Designing a minibinder against Pseudoalteromonas FlaI

The target was the flagellar rod protein FlaI from Pseudoalteromonas.

Target sequence: MSGELDKLADYLEDLEAHCVAGELDKAETTLSKLDVSLRSIFSNTALNLSEQQVQYLQNCYTNIVDLNAKLQMQKADVTSQLSKHMGNQKKINAYKSI

Starting binder: NKLKKLKEVVEFVDELIEEIEEEIEEVEESEGISKTINLLAAILLGIGFLIINFALLKIDNSEDEDEDVEEEKKKLEEKKDKAKKIAEKIKSQ

Folding the sequences together gives this model.
């Protein structure tokens, strides 16, 4: 029971590592394990979690939000660099056309 | 290869979202189901959102303009929007 909760942090660490490493297959597997574990927790004991266990889960949520923010920043950085190059190219082409 | 893996991610995320929606509907019908169950659902949606964002990041880095890749990218964006709406609904409870 509490062993399933302890595994959530381990799965999240694995998921983070797989996402950073670009390992989509392993990330999908880890997400599937999280789904099974969370559904098991819902079915068995979710209504009787201690305050300590609730704070543990809130911390897990915060870590997930932080990881999503990091990925969004990486995506935004790549998009910004591409847009910057395309913008400069448009200016150069306009001058050359004259 | 990348397109095949993206399609597998889309399908997996679809199944995940459906399972979460079913659990949330059961919680809403019961009324008074604890904030703990909503927190667990939000965590799982956050993980799904993470997988979607990572897949989109990999597509953007490839500079691929293949029509099939663009179609899968659009599907992922739609699922991201759906997951976001569900997460906002859970947080408002």
């Amino acid at each position: 029971m509490s062993g399933e909760l302890d595994k959530l942090a381990d799965y999240l660490e694995d998921l983070e590592a797989h996402c950073v490493a670009g390992e989509l297959d392993k990330a999908e597997t880890t997400l599937s394990k999280l789904d099974v574990s969370l559904r098991s927790i819902f079915s068995n004991t979710a209504l009787n979690l201690s305050e300590q266990q609730v704070q543990y889960l809130q911390n897990c949520y915060t870590n997930i939000v932080d990881l999503n923010a990091k990925l969004q920043m990486q995506k935004a950085d790549v998009t910004s660099q591409l847009s910057k190059h395309m913008g400069n190219q448009k200016k150069i082409n306009a001058y050359k056309s004259i | 290869n990348k397109l095949k893996k993206l399609k597998e991610v889309v399908e997996f995320v679809d199944e995940l979202i459906e399972e979460i929606e079913e659990e949330i509907e059961e919680v809403e019908e019961s009324e008074g189901i604890s904030k703990t169950i909503n927190l667990l659902a939000a965590i799982l949606l956050g993980i799904g959102f993470l997988i979607i964002n990572f897949a989109l990041l990999k597509i953007d880095n490839s500079e691929d303009e293949d029509e099939d890749v663009e179609e899968e990218k659009k599907k992922l964006e739609e699922k991201k929007d759906k997951a976001k709406k569900i997460a906002e609904k859970i947080k408002s409870q």

All structures and outcomes here were computed predictions, and none was measured in a lab.

Trial 1. The mutation E23K reversed a charge in the binder's first helix, where E23 lay against target F42. The modelled interface improved, and the mutation was kept. K23 touched T45 as well as F42, and binder I20 also met F42, although binder L57 lost target Q74. The longer side chain probably covered this patch more fully.

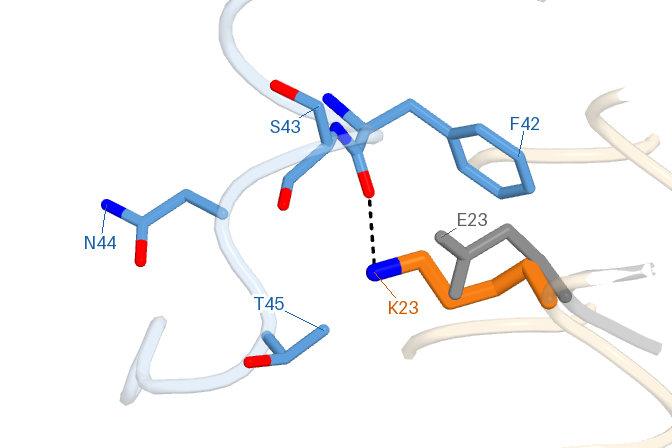
E23K (old side chain gray and overlaid on the new pose, new one orange) beside target F42, S43, N44 and T45 (blue). Only one of the repeated predictions is pictured each time, with dashes for its possible hydrogen bonds; only those that persist from model to model count as bonds in the text.

Trial 2. L44F and L50Y put aromatic rings on helix 2, where L44 had contacted target L38 and F42, and L50 had met L31, L67 and N68. The result was a large predicted loss, and both were dropped. The complex could not be modelled with confidence, perhaps because one or both rings overfilled space suited to leucine.

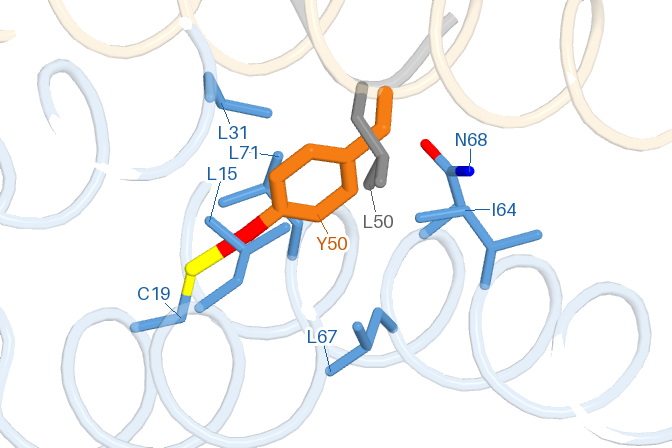
L50Y among target L31, I64, L67, N68 and L71.

Trial 3. D60N removed a negative charge from a helix 2 residue that only grazed target K75 and T79. It was predicted to be neutral and was not kept. N60 brushed the same residues and L82, so the charge apparently mattered little at this edge.

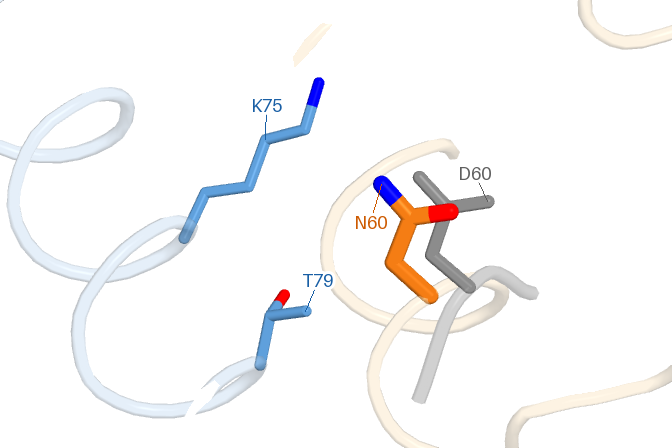
D60N near target K75 and T79.

Trial 4. L44V, L50E and N61F all fell in helix 2. The leucines had faced target L38, F42, L31, L67 and N68, while N61 skimmed V78. The variant scored far below the best design so far and was discarded. No reliable binding mode emerged. Placing a carboxylate among hydrophobic residues at position 50 was a plausible cause, though the mutations were not separated.

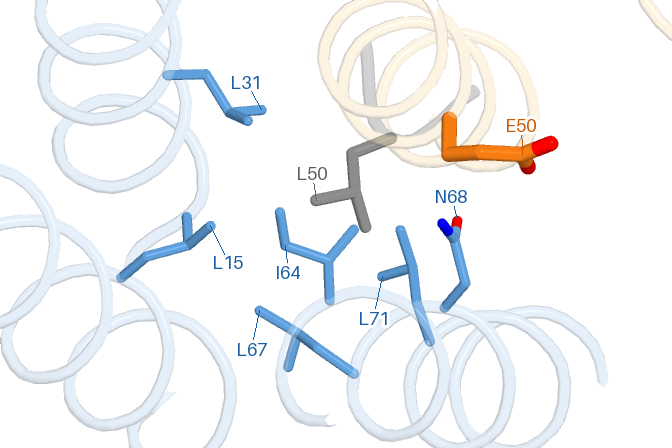
L50E, overlaid on the earlier design's pose, among target L31, I64, L67 and N68.

Trial 5. F49E and D60E changed two peripheral helix 2 residues, F49 lightly touching target N68 and D60 lightly touching K75 and T79. The pair gave a predicted gain and was carried forward. Both glutamates made the same faint contacts, and binder I37 settled against target F42. This hardly explained the gain, though glutamate may have suited these exposed helical sites better.

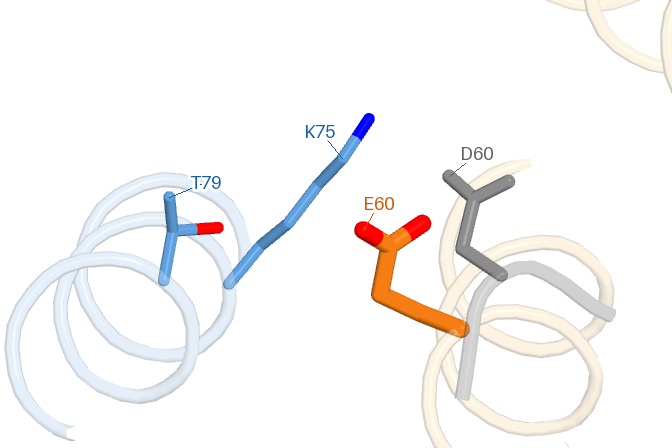
D60E near target K75 and T79.

Trial 6. I43M and G46R lay in the middle of helix 2. I43 had contacted target L38, L57, Y61 and I64, and G46 had offered only a backbone hydrogen bond to N68. Together they were predicted to be beneficial and were retained. M43 kept the same partners. R46 preserved the backbone bond, hydrogen-bonded to Y61 and lay along Y61, I64 and V65, while binder E49 gained a hydrogen bond to N68. Arginine likely filled space that glycine had left empty, but its contribution was not isolated.

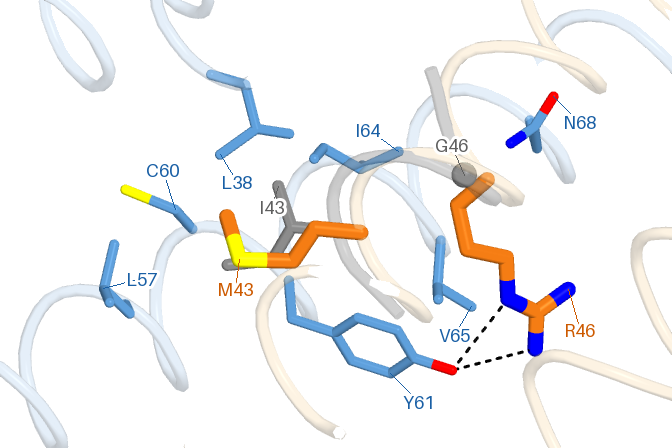
I43M and G46R with target L38, L57, Y61, I64, V65 and N68.

Trial 7. E15D shortened a helix 1 residue that had no lasting contact with the target. The variant scored level with the best design so far and was set aside. D15 also stayed clear of the target, which probably explained the indifference.

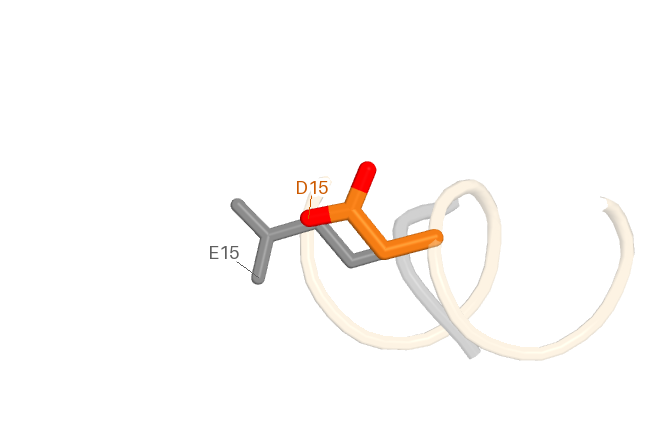
E15D, with no target residue close enough to draw.

Trial 8. E77Y replaced a helix 3 glutamate that formed a salt bridge with target K75. The modelled interface neither improved nor deteriorated, and E77 stayed. The tyrosine hydrogen-bonded to K75, so one polar interaction seemed to stand in for another.

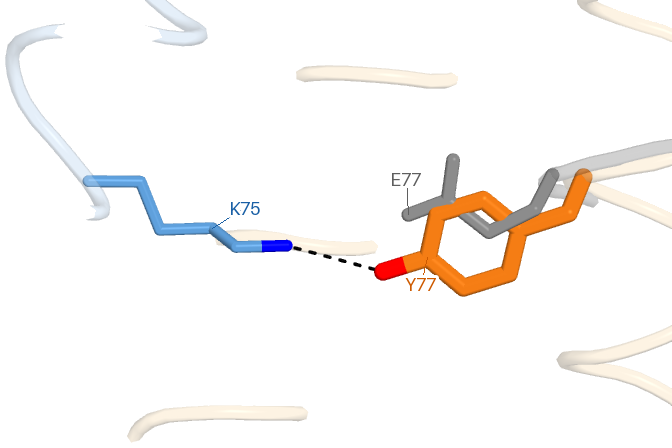
E77Y beside target K75.

Trial 9. I47V, F54I and K58M ran along helix 2. I47 had touched target L31, L34, D35 and I64, and F54 had reached L15, C19, L24, A27, L31 and L71. K58 had lain against L24 and formed salt bridges with D25 and E28. The variant scored above the best design so far and replaced it. V47 retained L34 and D35, I54 retained A27 and L71, and M58 rested on L24 and E28 without salt bridges. Contacts were lost, so they did not explain the gain. Smaller side chains may have let the helix seat more comfortably.

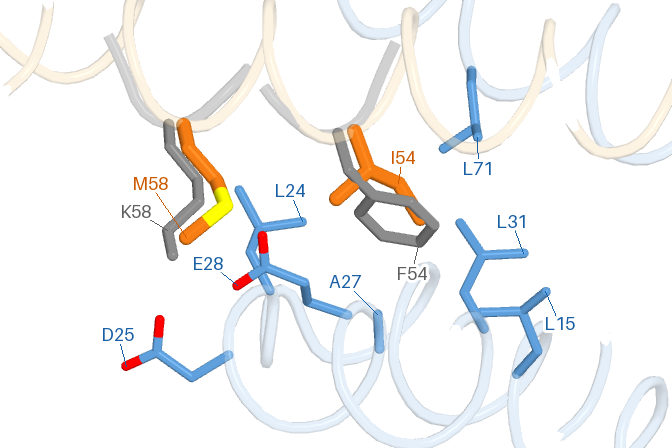
F54I and K58M with target L24, D25, A27, E28, L31 and L71.

Trial 10. E15D was paired with T36E. E15 in helix 1 lay away from the target, and T36, early in helix 2, touched target L49 in a loop. There was no predicted gain or loss, and neither was kept. E36 still met L49, presumably through the nonpolar part of its side chain.

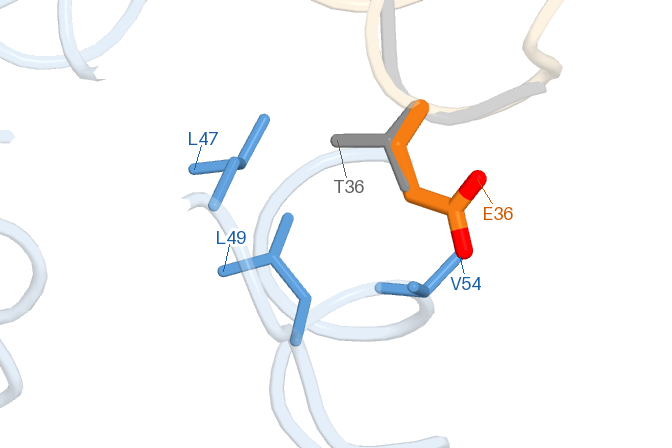
T36E near target L47, L49 and V54.

Trial 11. E15D and L16I in helix 1 were combined with A42V in helix 2. E15 had no steady partner, L16 grazed target R39, and A42 sat against Y61. The modelled interface deteriorated sharply, and all were rejected. D15 and I16 brushed R39, with I16 also near D35. V42 still met Y61, but hydrogen bonds from binder K80 to Q72 and binder K91 to Q58 disappeared. Isoleucine and valine branch close to the backbone and may have disturbed the packing of the helices.

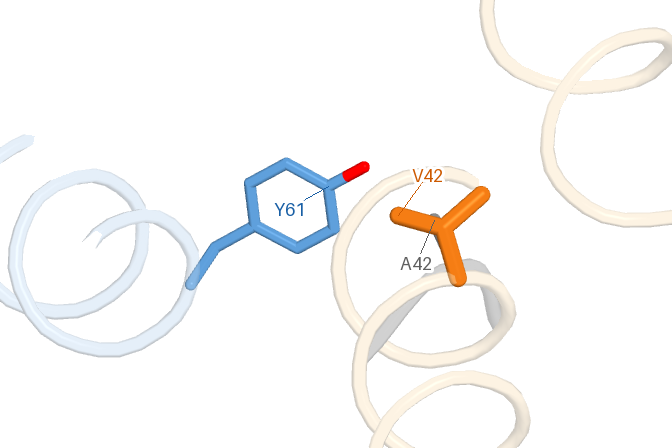
A42V against target Y61.

Trial 12. L44I and I54L in helix 2 came with K91M in helix 3. L44 had contacted target L38, R39 and F42, I54 had met A27 and L71, and K91 had hydrogen-bonded to Q58 and touched Y61. The set was predicted to be neutral and was not adopted. I44 kept its partners, L54 traded L71 for E28 and L31, and M91 kept only Y61. Similarly sized aliphatic residues appeared acceptable at 44 and 54, though offsetting effects were possible.

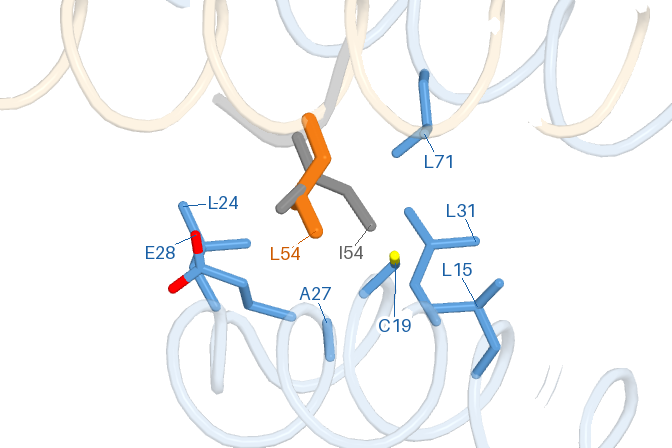
I54L among target A27, E28, L31 and L71.

Trial 13. E70Q neutralized a helix 3 residue with no persistent target contact. The variant scored about the same as the best design so far, which stood. Q70 likewise found no partner, suggesting that the site lay outside the interface.

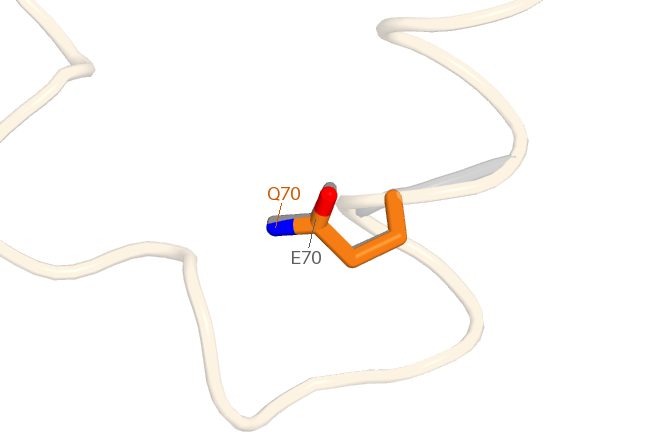
E70Q, with no target residue within drawing range.

Trial 14. A42K, M43I and R46L changed helix 2 residues that all touched target Y61. M43 also met L38, L57, C60 and I64, while R46 lay along V65 and hydrogen-bonded to Y61 and, through its backbone, N68. A large predicted loss followed, and none was kept. K42 still touched Y61, but I43 lost C60 and I64, L46 made neither hydrogen bond, and binder L50 lost its backbone bond to N68. Weaker anchoring around Y61 and N68 was the likely cause, with no single mutation clearly responsible.

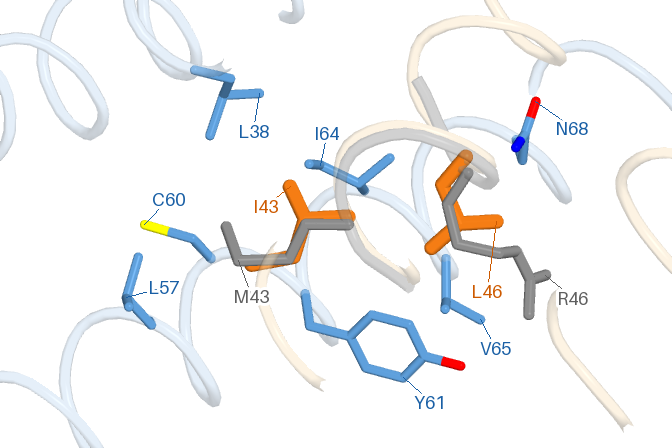
M43I and R46L with target C60, Y61, I64, V65 and N68.

Trial 15. E19D shortened a helix 1 residue that formed a salt bridge with target R39, and E49L replaced a helix 2 residue that skimmed N68. The pair was predicted to be strongly deleterious and was dropped. Both contacts survived, but the binder shifted, losing the L50 backbone bond to N68 and the contacts of its L56 and L57 with target K75 and L71. The shorter acid may have pulled it out of position, or position 49 may have preferred a polar residue, consistent with trial 5.

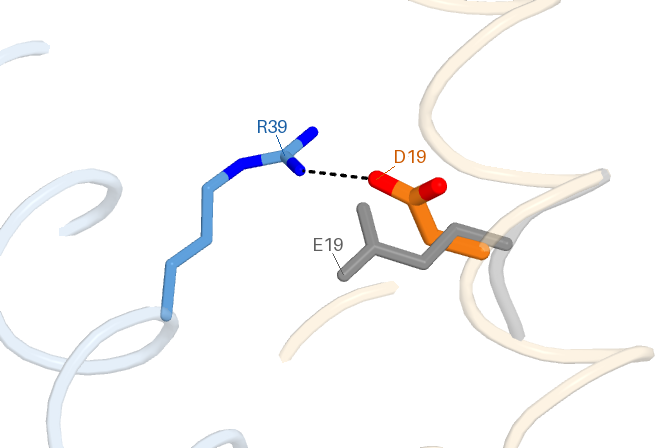
E19D beside target R39.

Trial 16. E15D and L16I were tried without A42V, in helix 1, where E15 had no steady contact and L16 just reached target R39. The variant scored below the best design so far and was discarded. As in trial 11, both new residues brushed R39 and I16 approached D35. Since E15D had been neutral in trials 7 and 10, L16I was the likelier cause. The larger loss in trial 11 suggested an added cost from A42V.

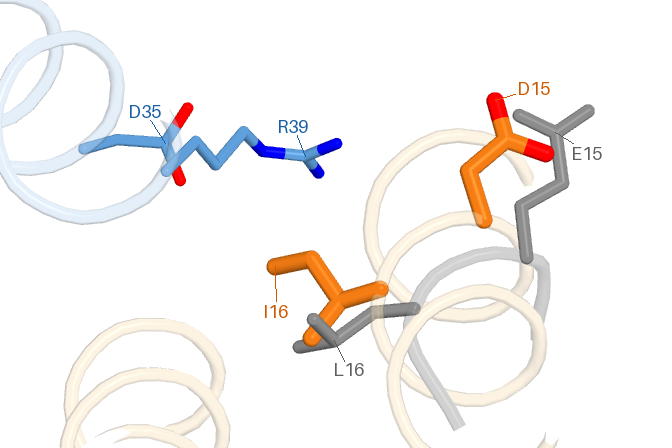
L16I and E15D near target D35 and R39.

Trial 17. L16Q changed the helix 1 leucine near target R39, and L57P replaced a helix 2 leucine lying against L71, Q74 and K75. The modelled interface deteriorated severely, so neither was retained. Q16 pressed against R39, but the binder moved, P57 only grazed L24, and binder L56 lost K75. Proline cannot donate a backbone hydrogen bond and probably distorted the helix, although L16Q may have contributed.

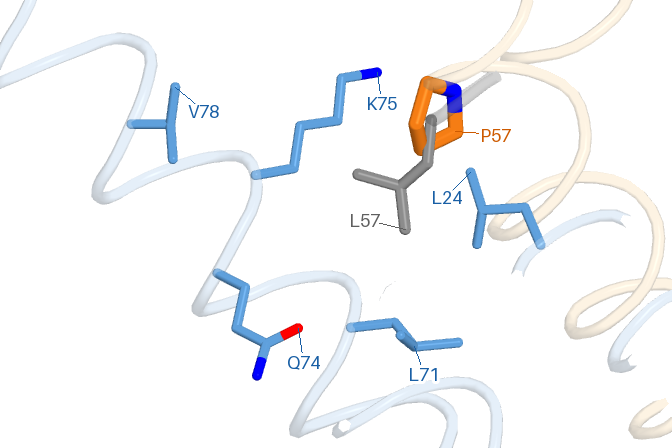
L57P with target L24, L71, Q74, K75 and V78.

Trial 18. K5R and L16Q both lay in helix 1, where K5 formed a salt bridge with target E28 and L16 lightly touched R39. The outcome was a predicted loss, and both were dropped. R5 kept the salt bridge and Q16 made fuller contact with R39, so the contacts did not account for it. Every variant replacing L16 had lost ground, hinting that leucine supported the binder's own fold, though it was never mutated alone.

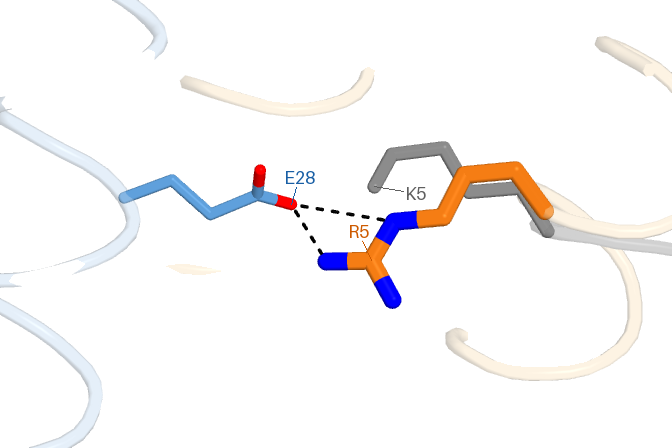
K5R beside target E28.

The best design overall came from trial 9 and carried E23K, I43M, G46R, I47V, F49E, F54I, K58M and D60E. It scored far above the starting binder, and its interface was predicted with confidence.

Final binder: NKLKKLKEVVEFVDELIEEIEEKIEEVEESEGISKTINLLAAMLLRVGELIINIALLMIENSEDEDEDVEEEKKKLEEKKDKAKKIAEKIKSQ

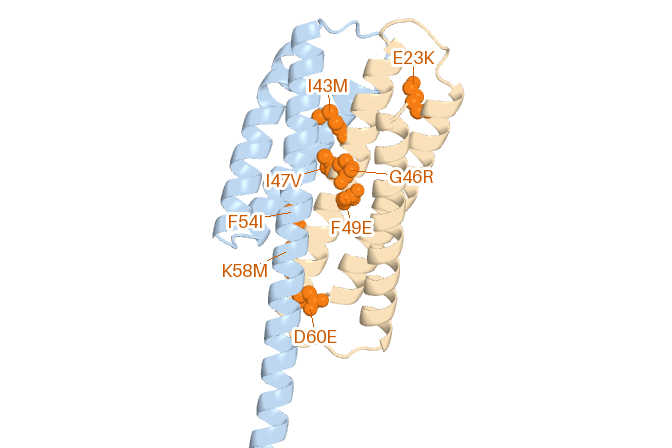
The final complex, with the target pale blue, the binder pale orange and side chains that differ from the start as orange spheres.

The predictions favored an unbroken helix 2 laying aliphatic side chains along the target's hydrophobic face. Binder L39, L40, M43 and L44 covered the region of target L38, F42, L57 and Y61, while V47, L50, I51, I54, L57 and M58 continued past L34, L31, L71 and L24. Around target Y61, the preferred combination was a small residue at 42, methionine at 43 and arginine at 46, with hydrogen bonds to N68 from binder positions 46, 50 and 53. At the edges, the models favored lysine at 23 by target F42, glutamate at 49 and 60, and keeping L16 and the E19 salt bridge to R39. Positions 15, 36, 70 and 77 tolerated the changes tried. Changes to avoid, mostly inferred from combined mutations, were aromatic rings at 44 and 50, a charge at 50, larger residues at 42, leucine at 46 or 49, and proline within helix 2.